# Tuning a minibinder against ribosomal protein uL14c

The target is large ribosomal subunit protein uL14c.

Target sequence: MIQPQTLLNVADNSGARELMCIRIIGASNRRYAHIGDVIVAVIKKAVPNTPLERSEVIRAVIVRTCKELKRENGMIIRYDDNAAVVIDQEGNPKGTRIFGAIARELRQLNFTKIISLAPEVL

Starting binder: DENDELKEILRRRLYIVENGDEKDFRKFAKTFFVADGYTEEEFDNMSLAERRAVIKPILEADLREAEEQ

Modelled complex:
Amino acid sequence: MIQPQTLLNVADNSGARELMCIRIIGASNRRYAHIGDVIVAVIKKAVPNTPLERSEVIRAVIVRTCKELKRENGMIIRYDDNAAVVIDQEGNPKGTRIFGAIARELRQLNFTKIISLAPEVL
Amino acid sequence: DENDELKEILRRRLYIVENGDEKDFRKFAKTFFVADGYTEEEFDNMSLAERRAVIKPILEADLREAEEQ
């Protein structure tokens, strides 16, 4: 479950390595974040000498979750971690590469630039 | 811990909403928040007072929830 205070891995090469969720964008209530939700997060860990710094507040898109997903074919999929990709205000990824698998549901949610950078879409 | 850090972040942002000028508020507002029922363009076209009125109750509710954990 991804909610405020949840720690997330960063699945891109933006310079951020770990985030803490502050808020889920687009909801007036306290629901959990799911694949494709945009969050506001604080950077907990970052690579040295990059534009992104620890304690900076950024937006990110959830690309993996430990929460089970039930798909149309009846299959249940669950990822090994909670992970996000750092985005700008326009929704474009700040990084140029994505690491690991990301959820195929992102295509239907119009995250095509993120999908195009991923090595694996499951 | 992460909850204490979350509360401090929310308190700091609430302070900016209540006391910050246009520059301070603009710096955090788009990154931190898009209100339900508004596009980013609509939010950008709001006056400073209107933006405060939308954001302040949201931050207060978030802080209250964090304090209850």

All structures and changes in binding described here are computed predictions, not measurements.

## The first helix and the Arg59 contact

Trial 1 changes the binder's Leu6 to Trp, Phe33 to Tyr and Glu40 to Ile. Leu6 rests against target Pro4 and Ile22, Phe33 grazes target Arg23, and Glu40 forms a salt bridge with target Arg59. What happens to complex formation?

Prediction: It is strongly disfavoured. The variant finds no reliable placement. Crowding by tryptophan or the loss of the charge pair could be responsible. The starting design remains the running best.

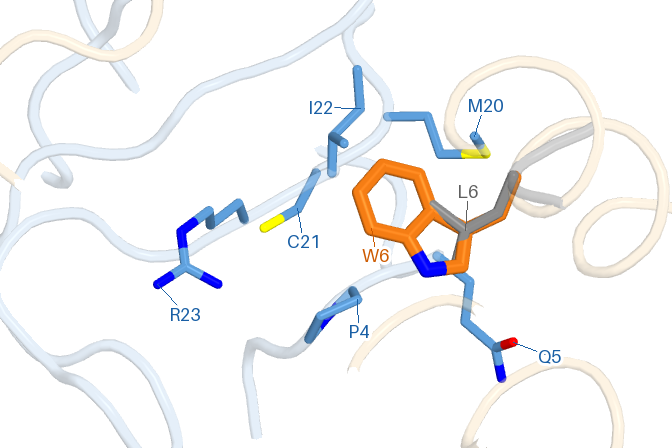
Leu6 to Trp, overlaid on the earlier pose near target Pro4 and Ile22, with the old side chain gray, the new one orange and target residues blue. Only one of the repeated predictions is pictured each time, with dashes for its possible hydrogen bonds; the text follows the consensus of the predictions, so the two can differ.

Trial 2 changes Asp1 to Ser, Glu2 to Asn and Gly37 to Glu. Only Glu2 has steady contacts, with target Leu7 and Met20. Which binds more strongly, the variant or the running best?

Prediction: The variant appears stronger, and all three substitutions carry forward. Asn2 keeps the same partners, the other two stay clear of the target, and binder Asn3 loses its hydrogen bond to target Gln5. These contacts do not explain the gain.

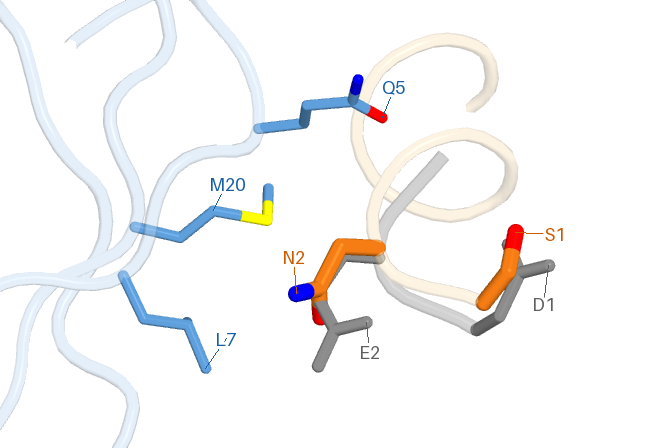
Glu2 to Asn and Asp1 to Ser, with target Gln5, Leu7 and Met20.

## Around target Arg23

Trial 3 changes Phe32 to Ile in the second helix, where the ring lightly touches target Arg23 and Arg59. How is binding affected?

Prediction: Negatively. Ile32 only brushes target Arg23 and Val40. A flat ring may fill this space better than a branched chain, though the contacts are faint either way.

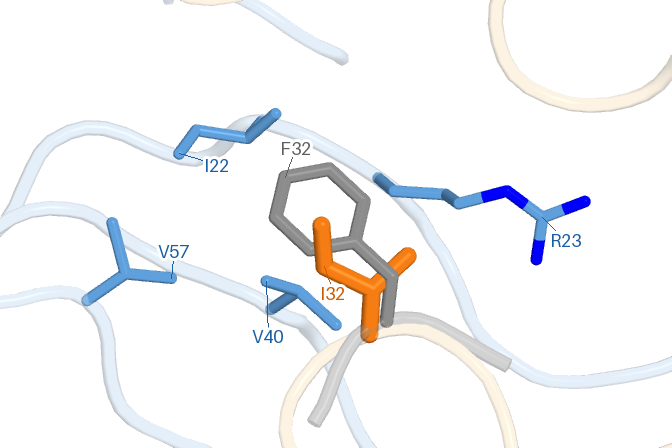
Phe32 to Ile, with target Ile22, Arg23, Val40 and Val57.

Trial 4 changes Asp36 to Ser, in a loop that skims target Gly26 and Ala27. What does this do to complex formation?

Prediction: It is disfavoured. The binder shifts, Ser36 makes a backbone hydrogen bond with target Arg59, and binder Ile9 leaves target Ile22. The aspartate may help hold the earlier arrangement.

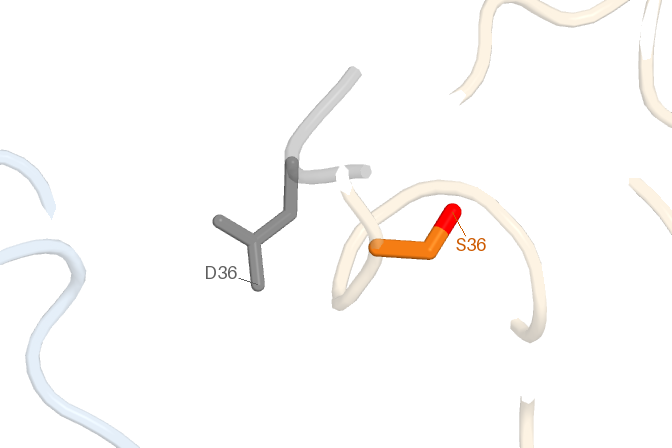
Asp36 to Ser, with the old binder overlaid on the new pose and no target residue near enough to draw.

Trial 5 changes Asp62 to Asn in the fourth helix. Asp62 forms a salt bridge with target Arg23. How does the variant rank against the running best?

Prediction: The running best binds more strongly. Asn62 hardly reaches the arginine. Asparagine is nearly the same size as aspartate, so the missing negative charge is the likely cause.

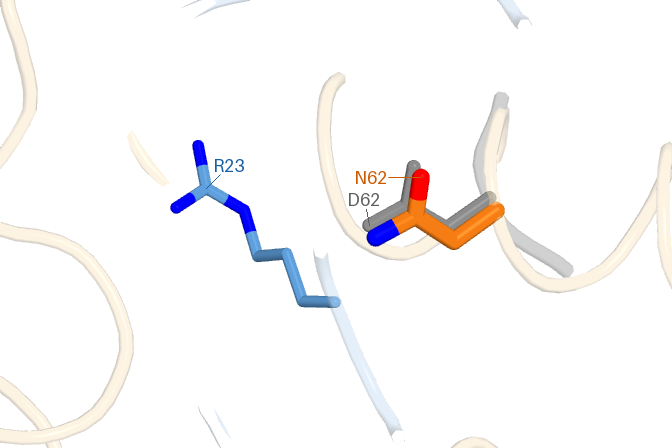
Asp62 to Asn, beside target Arg23.

## Along the first helix

Trial 6 changes Glu5 to Tyr. Glu5 lies against target Met20 and forms a salt bridge with target Lys44. How does binding respond?

Prediction: Very negatively. No dependable binding position emerges. Tyrosine cannot supply the charge that pairs with lysine, and its ring may also be hard to accommodate.

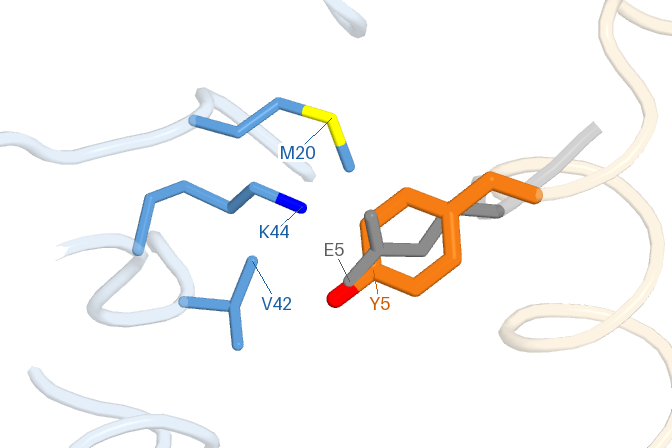
Glu5 to Tyr, overlaid on the earlier pose near target Met20, Val42 and Lys44.

Trial 7 changes Leu6 to Tyr, Ile9 to Lys and Asp62 to Thr. Leu6 touches target Pro4 and Ile22, Ile9 touches target Ile22 and Val42, and Asp62 pairs with target Arg23. Is complex formation helped or hindered?

Prediction: It is greatly hindered. The model cannot settle on a placement. Added bulk, a charge on a hydrophobic patch and a missing salt bridge are all plausible causes.

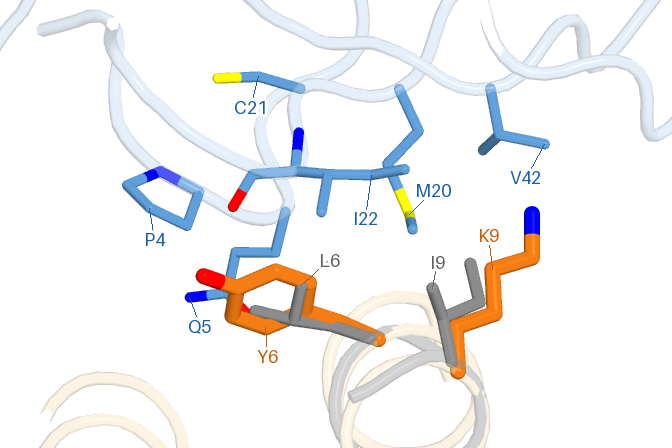
Leu6 to Tyr and Ile9 to Lys, overlaid on the earlier pose near target Pro4, Ile22 and Val42.

Trial 8 changes Arg13 to Leu. The arginine makes only glancing contact with target Val57. Which design binds more strongly?

Prediction: The variant appears far stronger and becomes the running best. Leu13 settles against target Val57, as does binder Phe28. Binder Asn2 gains a hydrogen bond to the backbone of target Gln5, although Ile9 loses touch with target Ile22. Leucine probably covers the nonpolar valine without the cost of taking a charge out of water.

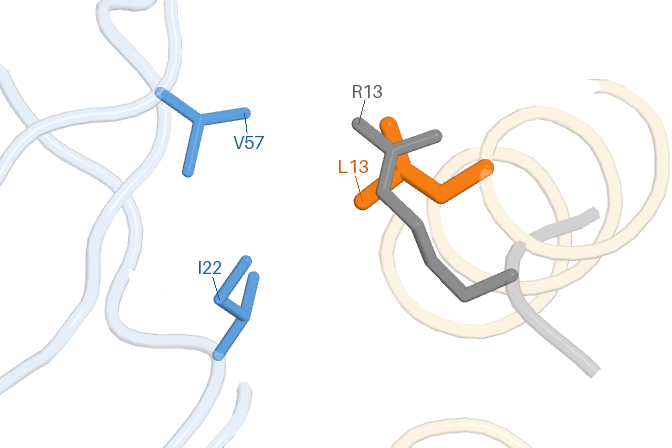
Arg13 to Leu, with target Ile22 and Val57.

Trial 9 changes the binder's Ile9 to Thr, Lys23 to Arg and Ile58 to Glu. Ile9 touches target Val42, Lys23 has no steady partner, and Ile58 leans on target Arg23. What is the effect on binding?

Prediction: Negative. Thr9 still meets the valine and Glu58 gains a salt bridge with target Arg23, but binder Asn2 loses its hydrogen bond to target Gln5. The new charge pair may not repay replacing two hydrophobic side chains with polar ones.

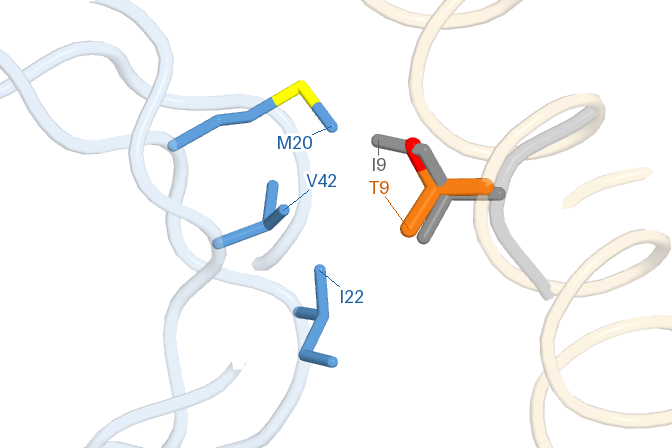
Ile9 to Thr, with target Met20, Ile22 and Val42.

## Target Val57, Lys44 and their neighbours

Trial 10 changes Glu5 to Gln, Leu13 to Thr and Phe28 to Tyr. Glu5 touches target Met20 and pairs with target Lys44, while the other two sit against target Val57. How does complex formation fare?

Prediction: It is strongly disfavoured. Tyr28 stays on the valine, but Thr13 makes no lasting contact, and Gln5 offers the lysine only a hydrogen bond. Lost charge and lost hydrophobic cover could both contribute.

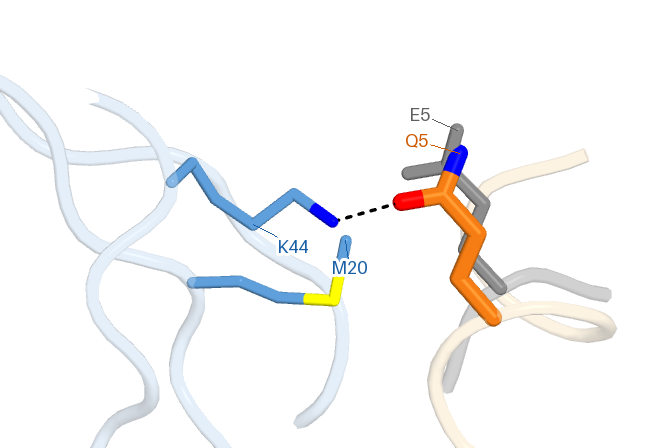
Glu5 to Gln, with target Met20 and Lys44.

Trial 11 changes the binder's Asn3 to Gln, Thr31 to Trp and Ile58 to Glu. Asn3 grazes target Gln5, and Ile58 touches target Arg23. Thr31 nestles among target Val40, Val57 and Ile58, with a backbone hydrogen bond to target Arg59. Does the variant or the running best bind more strongly?

Prediction: The running best, by a wide margin. Trp31 touches only target Arg59, without the hydrogen bond, and binder Leu13 comes off target Val57. Gln3 changes little, and Glu58 again pairs with target Arg23. Tryptophan is probably too large for this spot, though it is not tested alone.

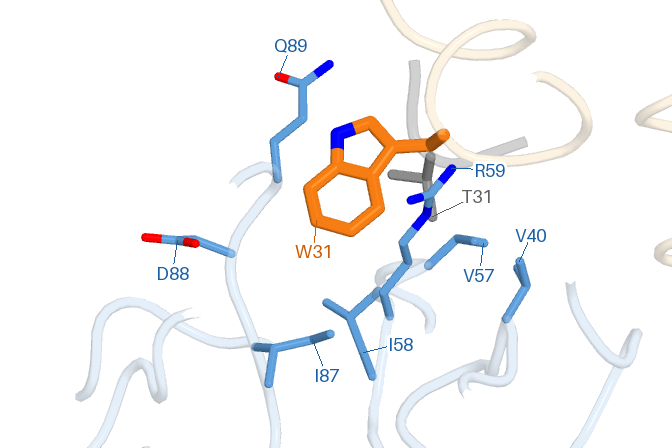
Thr31 to Trp, with target Val40, Val57, Ile58 and Arg59.

Trial 12 changes Glu5 to Ser, at the position touching target Met20 and paired with target Lys44. How is binding affected?

Prediction: Very negatively. Ser5 scarcely reaches the methionine, and the salt bridge is gone. With both a small and a large neutral replacement faring badly alone, glutamate's charge and reach seem to be what matter.

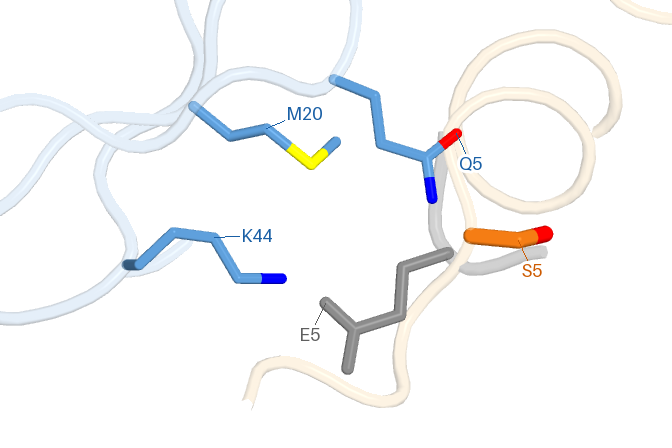
Glu5 to Ser, with target Gln5, Met20 and Lys44.

Trial 13 changes the binder's Asn2 to Leu, Leu6 to Val and Ile58 to Tyr. Asn2 touches target Gln5, Leu7 and Met20 and hydrogen bonds to the Gln5 backbone. Leu6 touches target Pro4, Gln5 and Ile22, and Ile58 touches target Arg23. What follows for complex formation?

Prediction: It is heavily disfavoured. Leu2 keeps its neighbours but loses the hydrogen bond, Val6 trades target Pro4 and Ile22 for Met20, and Tyr58 stays on the arginine. Binder Leu13 and Phe28 both leave target Val57, suggesting that the changes unsettle the wider interface.

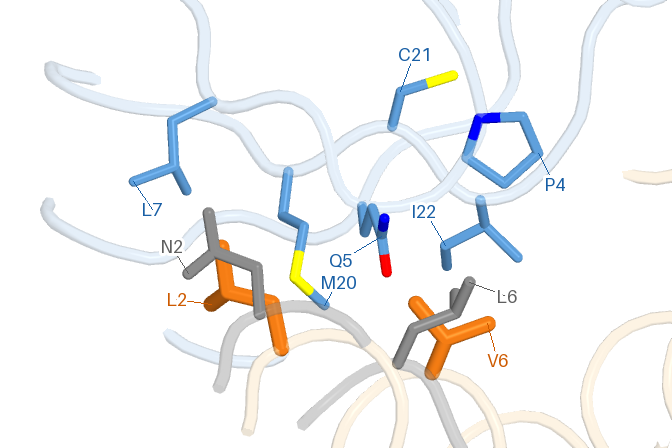
Leu6 to Val and Asn2 to Leu, with target Pro4, Gln5, Leu7, Met20 and Ile22.

## The second helix and the following loop

Trial 14 changes Arg12 to Ile, Phe33 to Leu and Asp62 to Asn. Arg12 brushes target Ser55, Phe33 makes a backbone hydrogen bond with target Arg59, and Asp62 pairs with target Arg23. Which is stronger, variant or running best?

Prediction: The running best binds much more strongly. Ile12 has no steady contact, and Leu33 and Asn62 keep only faint ones. Binder Val34 and Asp36 take over the bonds to target Arg59 and Arg23, apparently without making up the loss. Asp62 to Asn is unfavourable alone, so it likely contributes.

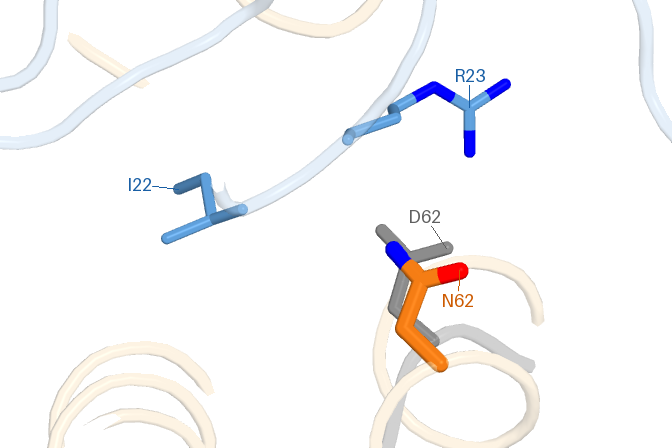
Asp62 to Asn, with target Ile22 and Arg23.

Trial 15 changes Asp21 to Pro, Phe28 to Leu and Thr31 to Val. Asp21 sits in a loop with no steady target contact, and Phe28 touches target Val57. Thr31 meets target Val40, Val57 and Ile58 and hydrogen bonds through its backbone to target Arg59. How does binding change?

Prediction: Positively, and all three join the running best. Leu28 and Val31 preserve those contacts, while Pro21 stays off the target. Valine resembles threonine with a methyl in place of the hydroxyl, which may suit its nonpolar neighbours, and proline may stiffen the loop. No single substitution can take the credit.

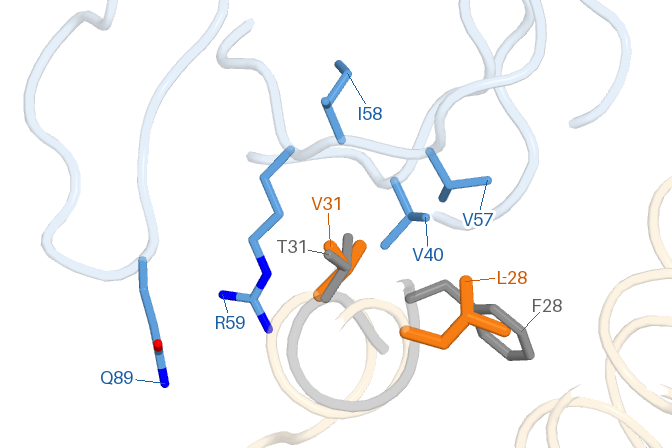
Thr31 to Val and Phe28 to Leu, with target Val40, Val57, Ile58 and Arg59.

## The flanks of the interface

Trial 16 changes Glu5 to Arg, Leu6 to Ile and Glu65 to Gln. Glu5 contacts target Met20 and Lys44, Leu6 contacts target Pro4, Gln5 and Ile22, and Glu65 grazes target Arg30. Is complex formation more or less favoured?

Prediction: Less favoured. Arg5 puts a positive charge beside target Lys44, Ile6 loses target Gln5, and Gln65 has no steady partner. Turning attraction into repulsion is a likely part of the cost.

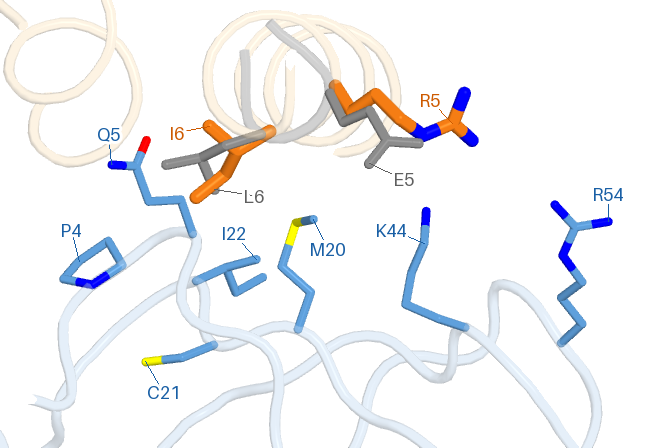
Leu6 to Ile and Glu5 to Arg, with target Pro4, Gln5, Ile22 and Lys44.

Trial 17 changes the binder's Leu13 to Tyr, Lys30 to Arg and Asp62 to Lys. They contact target Val57, Gln89 and Arg23 respectively, the last through a salt bridge. How does the variant rank?

Prediction: The running best binds far more strongly. Tyr13 reaches target Ile22 as well as Val57, and binder Arg30 stays on target Gln89. Lys62, however, places a like charge beside target Arg23, a probable penalty given the other results at this position.

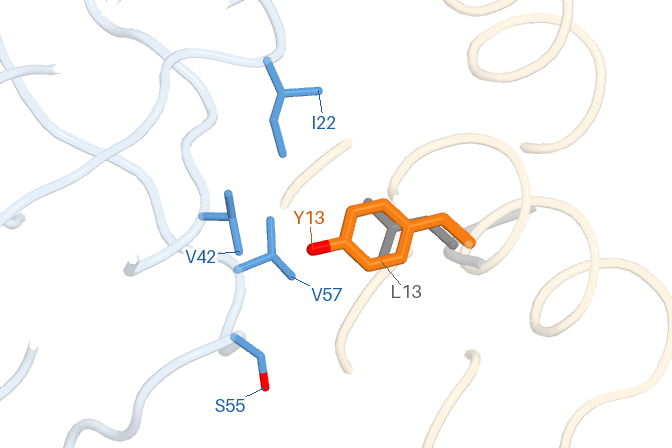
Leu13 to Tyr, with target Ile22, Val42, Ser55 and Val57.

## What the target wants

The best design overall comes from trial 15 and is predicted to bind far better than the start, with a confidently modelled interface. It carries Ser1, Asn2, Leu13, Pro21, Leu28, Val31 and Glu37.

Final binder: SNNDELKEILRRLLYIVENGPEKDFRKLAKVFFVADEYTEEEFDNMSLAERRAVIKPILEADLREAEEQ

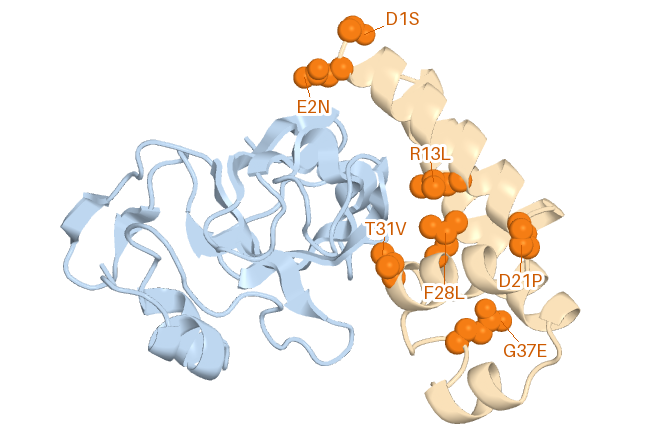
The final complex, with the target pale blue, the binder pale orange and side chains that differ from the start as orange spheres.

The predictions favour a hydrophobic centre of modestly sized side chains. Binder Leu13, Leu28 and Val31 gather around target Val57, with Leu13 the only gain shown in isolation. Binder Leu6 covers target Pro4 and Ile22, Ile9 covers target Val42, and Phe32 is preferred to isoleucine beside target Arg23 and Val40.

Around that centre, they favour acidic side chains at binder positions 5 and 62, facing target Lys44 and Arg23, and keeping Asp36 in the loop. Binder Asn2 hydrogen bonds to the backbone of target Gln5, while the backbone at binder positions 31 and 33 engages target Arg59.

They argue most clearly against removing or reversing the charges at positions 5 and 62. Large aromatics at 6, 13 or 31 and polar replacements at 9 or 58 also look best avoided, though that evidence comes only from combined substitutions.